The target was an HPt domain-containing protein from Chloroflexota.

Target sequence: MNETFGNPPGAPGPFALISKDEALAQMDNDETLLREIINIFLEHSVSYLDNLRHAIMEGDSDEVYRTAHTLKGAVGNFPATAAFEAALKLEMMGRAGDMTNAKAAYLELEALINRLKPALKNLFNGE

Starting nanobody, numbered sequentially along the chain: QVQLAESGGGLVQAGGSLRLSCAASGRTSRILGYGWFRQAPGKERDFVAGIRHFGGRIYYADSVKGRFTITRDNYKNTLYLQMDSLKPEDTAVYYCKGRVLDLEDFTIEEVWGQGTLVTVSS

Predicted starting complex, target first:
């Protein structure tokens, strides 16, 4: 897939990582609640990624399952579909105890979350 | 799971005061907000007062403004409702409600206490 529309020069990737309207709809249009969930996620996100990386390095599939499950739930609130699907892949690897591709899946998820964090911080800019 | 337990209800004469407490316990690590609701006999459960965790914004139902004061003690995980100038129409079972985020899966839950009875006599 290549960039074709809608992005000004220098903008992040070709599609929005999150939809503000979808996120608000899931929260019954409670903007304060959405802001609180975002802040809690941003507060914990570095710790979640660090825990996941350490669990993969140690071969701790139970911890990979638990931490990926947490990240999947968190990004599902926005909803951040690409990050959700990347977290789901890791969750399934951890559940199955099949860690063959866990490092590659982690790097994909990490990259998506690192892009997601500034998008979340800016979701309510000018408001 | 968060559990909420109310206390401080009782019988009081009109014009009197009571202080309700709501103690939160359990494994949840993030409370998003608390509130007090009340249910008079034969009525639906009505909002009384609430406080959001972030920013600490406080809300009161019009019928209790100036008479009731909500406060929170974050160290004790306890919500208080100071009720002054009580009227017979304040008679109700008072419920504590919490909105909580489960940090294991980021689901949002509403948790209710069992209630504490407040009776205001003439």
């Amino acid at each position: 897939m290549n960039e074709t529309f809608g992005n000004p020069p220098g903008a992040p990737g070709p599609f929005a990582l999150i939809s503000k309207d979808e996120a608000l709809a899931q929260m019954d249009n409670d903007e304060t609640l959405l802001r609180e969930i975002i802040n809690i996620f941003l507060e914990h996100s570095v710790s979640y990624l660090d825990n996941l990386r350490h669990a993969i390095m140690e071969g701790d599939s139970d911890e990979v399952y638990r931490t990926a499950h947490t990240l999947k739930g968190a990004v599902g609130n926005f909803p951040a579909t690409a990050a959700f699907e990347a977290a789901l892949k890791l969750e399934m690897m951890g559940r199955a105890g099949d860690m063959t591709n866990a490092k590659a899946a982690y790097l994909e998820l990490e990259a998506l979350i690192n892009r997601l964090k500034p998008a979340l911080k800016n979701l309510f800019n000018g408001e | 799971q968060v559990q909420l337990a109310e206390s401080g209800g009782g019988l009081v004469q009109a014009g009197g005061s009571l202080r309700l407490s709501c103690a939160a316990s359990g494994r949840t690590s993030r409370i998003l907000g608390y509130g007090w609701f009340r249910q008079a006999p034969g009525k639906e459960r009505d909002f009384v007062a609430g406080i959001r965790h972030f920013g600490g914004r406080i809300y009161y139902a019009d019928s209790v403004k100036g008479r009731f004061t909500i406060t929170r003690d974050n160290y004790k995980n306890t919500l208080y409702l100071q009720m002054d100038s009580l009227k017979p129409e304040d008679t109700a079972v008072y419920y504590c409600k919490g909105r909580v985020l489960d940090l294991e899966d980021f689901t949002i839950e509403e948790v209710w206490g069992q209630g504490t009875l407040v009776t205001v006599s003439s």

Every structure and binding effect described here was computed, not measured.

## Round 1

Changing binder arginine 30 to lysine left predicted binding essentially unchanged. Both side chains at this CDR1 position packed against target Ile40 and formed a salt bridge with target Glu43, so either long, positive residue seemed to serve. Arginine stayed.

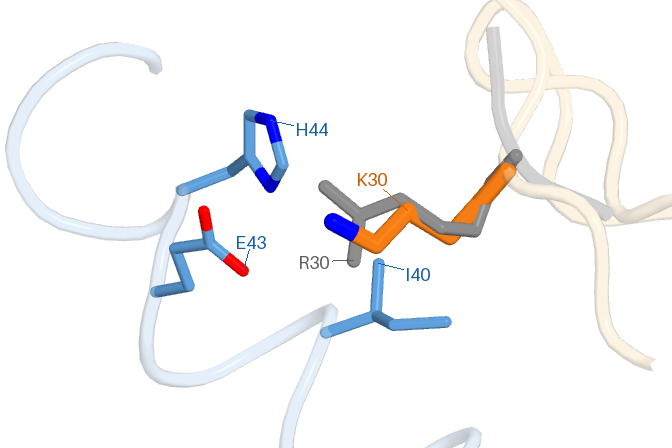
Arginine 30 (gray) to lysine (orange), with target Ile40, Glu43 and His44 in blue. Here and below, any dashes link polar atoms that lie close in one sampled model; only those that persist from model to model count as bonds in the text.

## Round 2

Isoleucine 108 to leucine, in CDR3, performed on a par with the running best in silico. Isoleucine lay against target Met27, Leu33 and Ile37, whereas leucine kept only Leu33. Meanwhile, binder His53 replaced binder Arg52 against target Thr32. The reduced packing had no evident cost, but the edit was not kept.

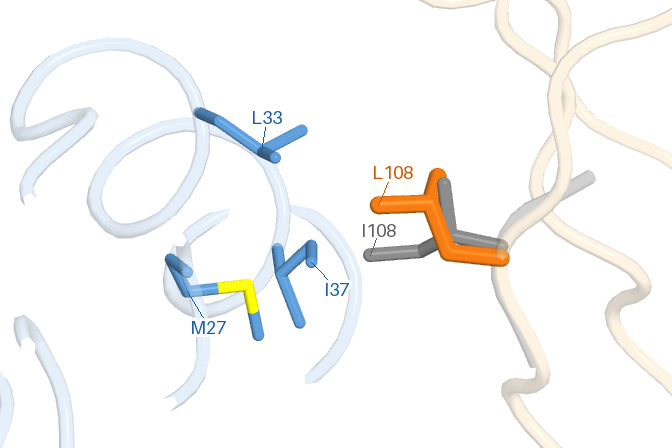
Isoleucine 108 to leucine, with target Met27, Leu33 and Ile37.

## Round 3

Aspartate 105 to glutamine gave a poorer predicted binder. Both residues only grazed the target around His69 and Gly73. Nearby, binder Leu103 gained packing on target His44, but binder Phe106 lost its contact with target Thr70 and its backbone hydrogen bond to target Asn77. Binder Arg52 also left target Thr32. Aspartate, which stayed, may have helped position CDR3.

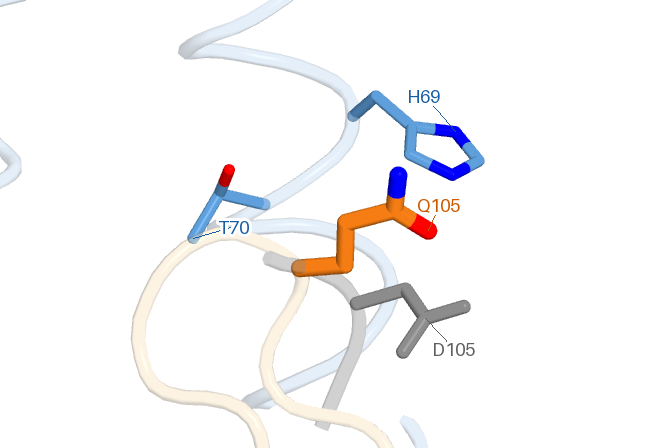
Aspartate 105 to glutamine, with target His69 and Thr70.

## Round 4

With serine 29 changed to phenylalanine, the design outperformed the running best in silico and replaced it. Neither residue at this CDR1 position touched the target consistently, so the contacts did not explain the gain.

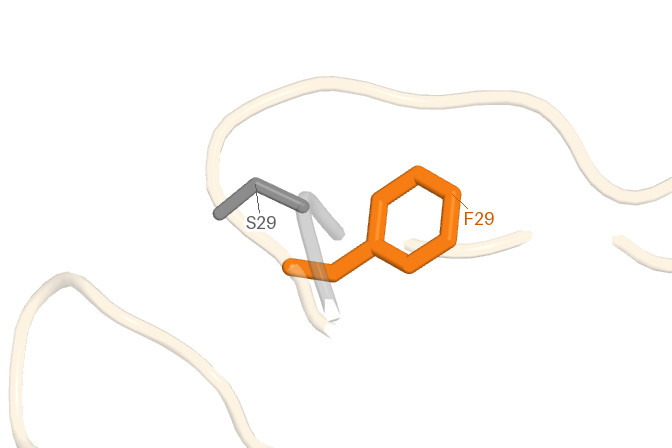
Serine 29 to phenylalanine, with no target residue close enough to draw.

## Round 5

Leucine 103 to proline, in CDR3, produced a much poorer predicted binder and was discarded. Leucine had only brushed target Ile40, His44, Tyr48 and Thr70, yet the variant could not be placed reliably on the target. The loop's shape may have depended on this leucine more than its light contacts suggested.

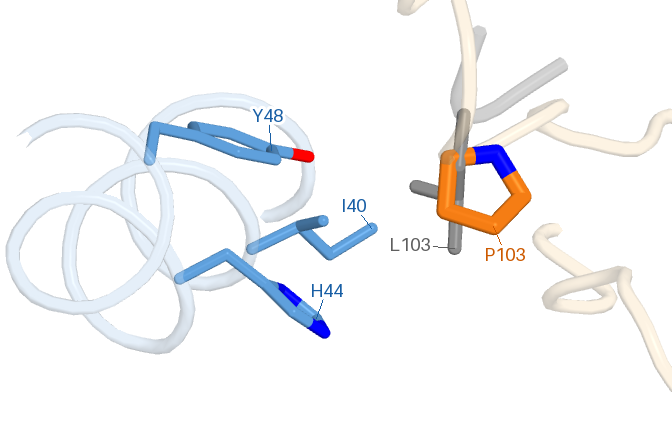
Leucine 103 to proline, with target Ile40, His44 and Tyr48.

## Round 6

Isoleucine 31 to valine made no appreciable difference in silico. The CDR1 isoleucine had skimmed target Glu36, and the shorter valine made no lasting contact, suggesting that this touch mattered little. The running best stood.

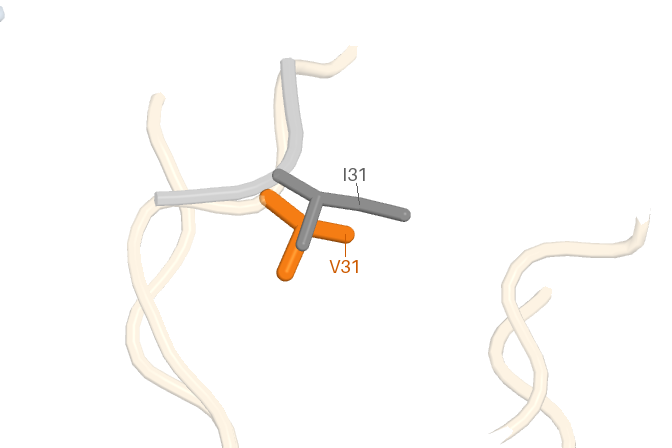
Isoleucine 31 to valine, with no target residue near enough to show.

## Round 7

The edit of phenylalanine 106 to leucine underperformed by a wide margin in silico. The CDR3 phenylalanine had nestled among target Ile37, Ile40, Phe41, Tyr48, Thr70, Gly73 and Ala74, with a backbone hydrogen bond to target Asn77. Leucine yielded no dependable binding arrangement and was dropped. Hydrophobicity alone was apparently insufficient for this broad pocket.

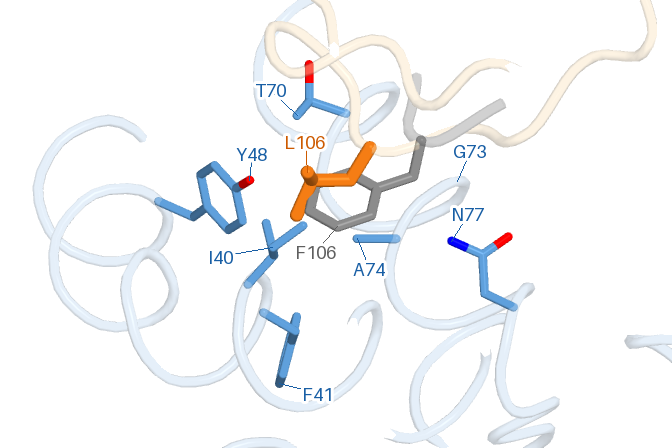
Phenylalanine 106 to leucine, with target Ile40, Phe41, Tyr48, Ala74 and Asn77.

## Round 8

A much poorer predicted binder came from changing leucine 32 to threonine. The CDR1 leucine had packed against target Glu36 and Ile37, while the shorter, polar threonine made only glancing contacts. Binder Arg52 also lost its salt bridge to target Asp30 and its packing on target Thr32. Leucine, which stayed, probably helped seat CDR2 as well as its own loop.

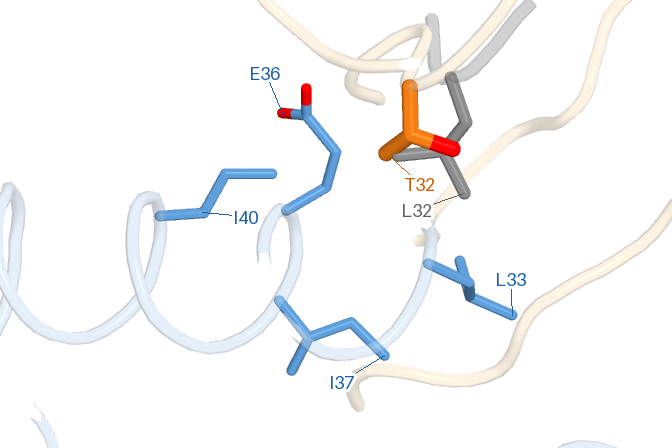
Leucine 32 to threonine, with target Leu33, Glu36, Ile37 and Ile40.

## Round 9

Phenylalanine 106 to glycine underperformed heavily in silico and was set aside. No trustworthy complex emerged. Removing the side chain presumably emptied the pocket around target Ile37, Phe41 and Tyr48, and may also have loosened the loop.

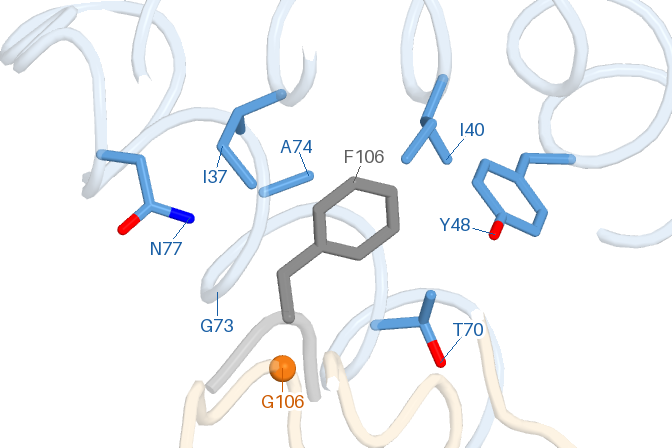
Phenylalanine 106 to glycine, laid onto the earlier design's pose, with target Ile37, Ile40, Tyr48 and Asn77.

## Round 10

Phenylalanine 54 to leucine, in CDR2, made a better predicted binder, which became the running best. Leucine kept the packing on target Thr32 and Glu36 and added target Arg35, although the backbone hydrogen bond to Glu36 disappeared. A smaller aliphatic group may have fitted the carbon portions of these polar side chains better than a rigid ring.

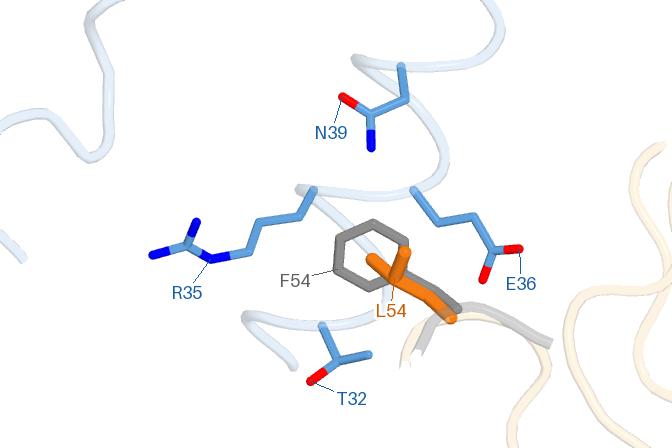
Phenylalanine 54 to leucine, with target Thr32, Arg35, Glu36 and Asn39.

## Round 11

Changing arginine 52 to histidine underperformed in silico. The CDR2 arginine had formed a salt bridge with target Asp30 and rested on target Thr32, whereas histidine only brushed Thr32 and Glu36. Being shorter and mostly uncharged, histidine probably could not replace that ion pair. Arginine was retained.

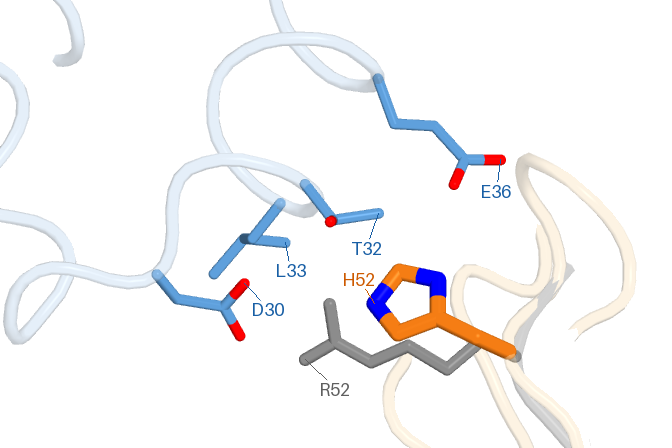
Arginine 52 to histidine, with target Asp30, Thr32, Leu33 and Glu36.

## Round 12

Isoleucine 108 to proline gave a poorer predicted binder and was not adopted. Proline kept target Met27 and Ile37 but lost target Leu33, which binder Arg99 now touched. Binder Leu32 also lost target Ile37. Since leucine had been tolerated here with less packing, the cost may have come from proline's backbone constraint or from losing this position's contact with Leu33.

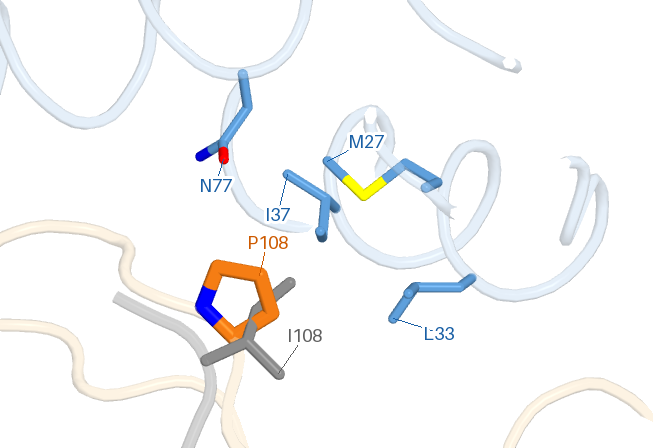
Isoleucine 108 to proline, with target Met27, Leu33, Ile37 and Asn77.

## Round 13

With phenylalanine 106 changed to isoleucine, the design was a far poorer predicted binder. Its placement on the target became uncertain, as with leucine and glycine. A branched aliphatic group probably lacked the reach and flat face to span the pocket from target Ile37 to Tyr48. The running best was unchanged.

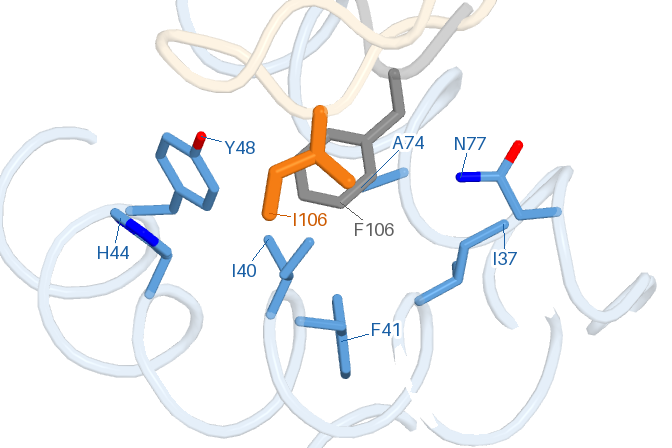
Phenylalanine 106 to isoleucine, with target Ile37, Ile40, Phe41, Tyr48 and Ala74.

## Round 14

Leucine 101 to proline, in CDR3, greatly underperformed in silico. Leucine had covered target Ile37 and Ile40, and the variant had no reliable modelled position. Proline could have removed that hydrophobic packing, distorted the loop, or both. Leucine stayed.

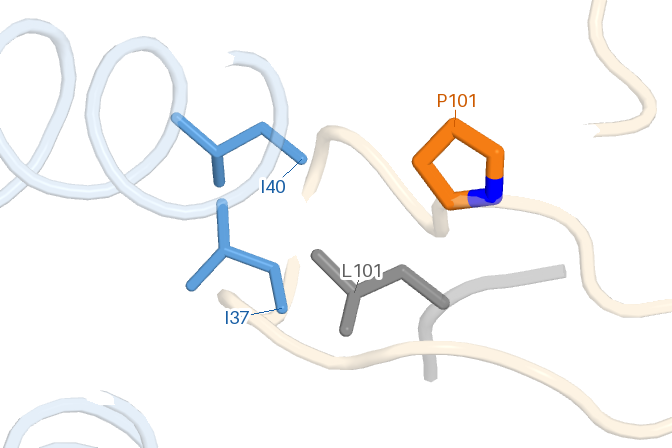
Leucine 101 to proline, with target Ile37 and Ile40.

## Round 15

The edit of leucine 103 to arginine yielded a much poorer predicted binder and was rejected. As with proline, the complex could not be modelled with confidence. Leucine's faint contacts near target Ile40 and His44 did not explain this, but losses with such different replacements suggested a need for its size and nonpolar character.

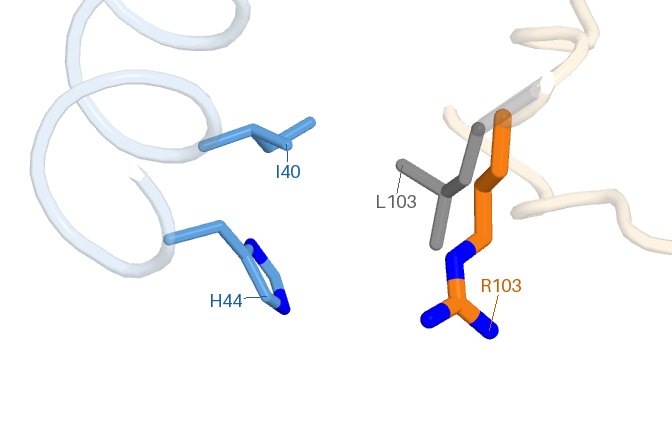
Leucine 103 to arginine, with target Ile40 and His44.

## Round 16

Phenylalanine 106 to tryptophan outperformed the running best in silico and was carried forward. Tryptophan kept the packing on target Ile37, Ile40, Phe41, Tyr48 and Ala74, and the backbone hydrogen bond to Asn77. It traded target Thr70 for Gly73 and added a hydrogen bond to Tyr48. The larger ring system likely filled the pocket better while supplying a donor that phenylalanine lacked.

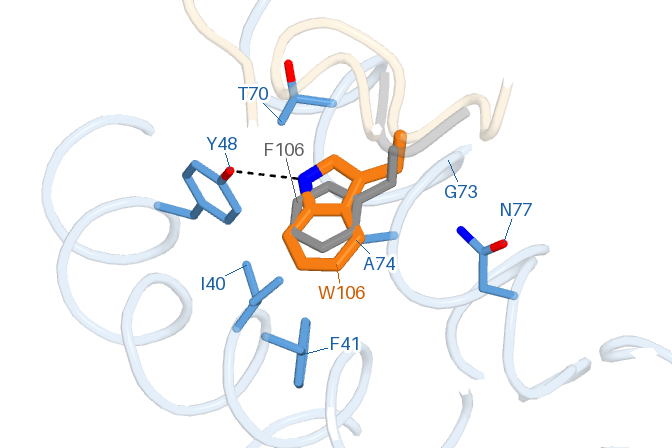
Phenylalanine 106 to tryptophan, with target Ile40, Phe41, Tyr48, Gly73 and Asn77.

## Round 17

Leucine 32 to lysine underperformed severely in silico. Leucine had packed on target Leu33, Glu36 and Ile37, but lysine only skimmed the surface, forming no salt bridge despite the acidic residues nearby. As with threonine, binder Arg52 lost its salt bridge to target Asp30. The site seemed to need nonpolar bulk, and leucine remained.

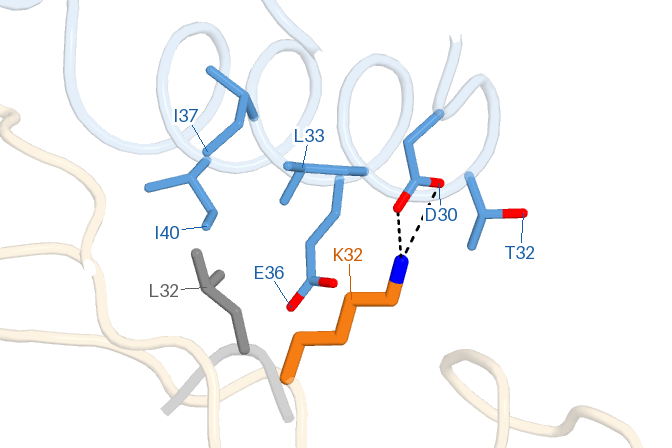
Leucine 32 to lysine, with target Asp30, Leu33, Glu36 and Ile37.

## Round 18

Glutamate 104 to serine, in CDR3, was neither a better nor a poorer predicted binder. Both residues made a backbone hydrogen bond to target Thr70, which apparently did not depend on the side chain's length or charge. Glutamate was kept.

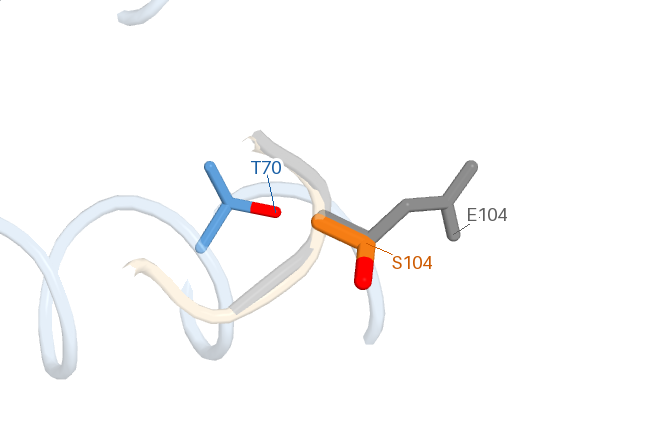
Glutamate 104 to serine, with target Thr70.

## Final design and target preferences

The overall best came from round 16 and combined serine 29 to phenylalanine, phenylalanine 54 to leucine and phenylalanine 106 to tryptophan. It was a far better predicted binder than the starting design, with a confidently modelled interface.

Final sequence: QVQLAESGGGLVQAGGSLRLSCAASGRTFRILGYGWFRQAPGKERDFVAGIRHLGGRIYYADSVKGRFTITRDNYKNTLYLQMDSLKPEDTAVYYCKGRVLDLEDWTIEEVWGQGTLVTVSS

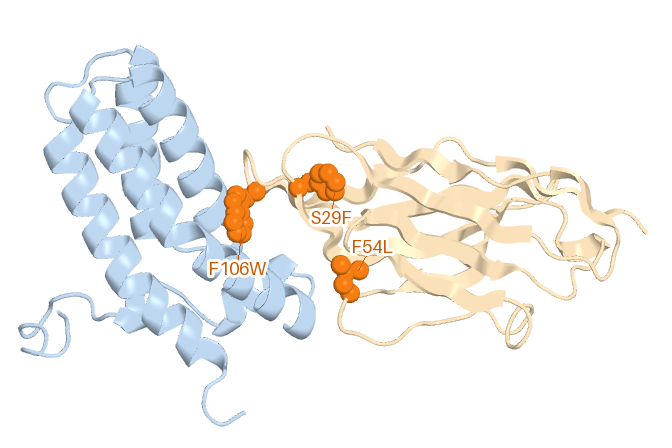
The final complex, with the target pale blue, the binder pale orange and the side chains that differ from the start as orange spheres.

The predictions favored a large aromatic residue at binder position 106, ideally tryptophan, in the pocket lined by target Ile37, Ile40, Phe41, Tyr48 and Ala74. Binder Leu32, Leu101 and Ile108 extended this hydrophobic cover across target Met27, Leu33, Ile37 and Ile40, and leucine also served at 108.

At the edges, the predictions favored positive side chains facing the target's acids: arginine or lysine at binder position 30 for Glu43, and binder Arg52 for Asp30. Binder Arg99 and His53, neither of them edited, also engaged Asp30. Leucine was preferred at binder position 54, while Phe29, Leu103 and Asp105 were favored despite little or no direct contact. Positions 31 and 104 tolerated the smaller residues tried.

The predictions argued against small or aliphatic residues at binder position 106, polar or charged ones at 32, histidine at 52, arginine at 103, glutamine at 105, and proline at 101, 103 or 108.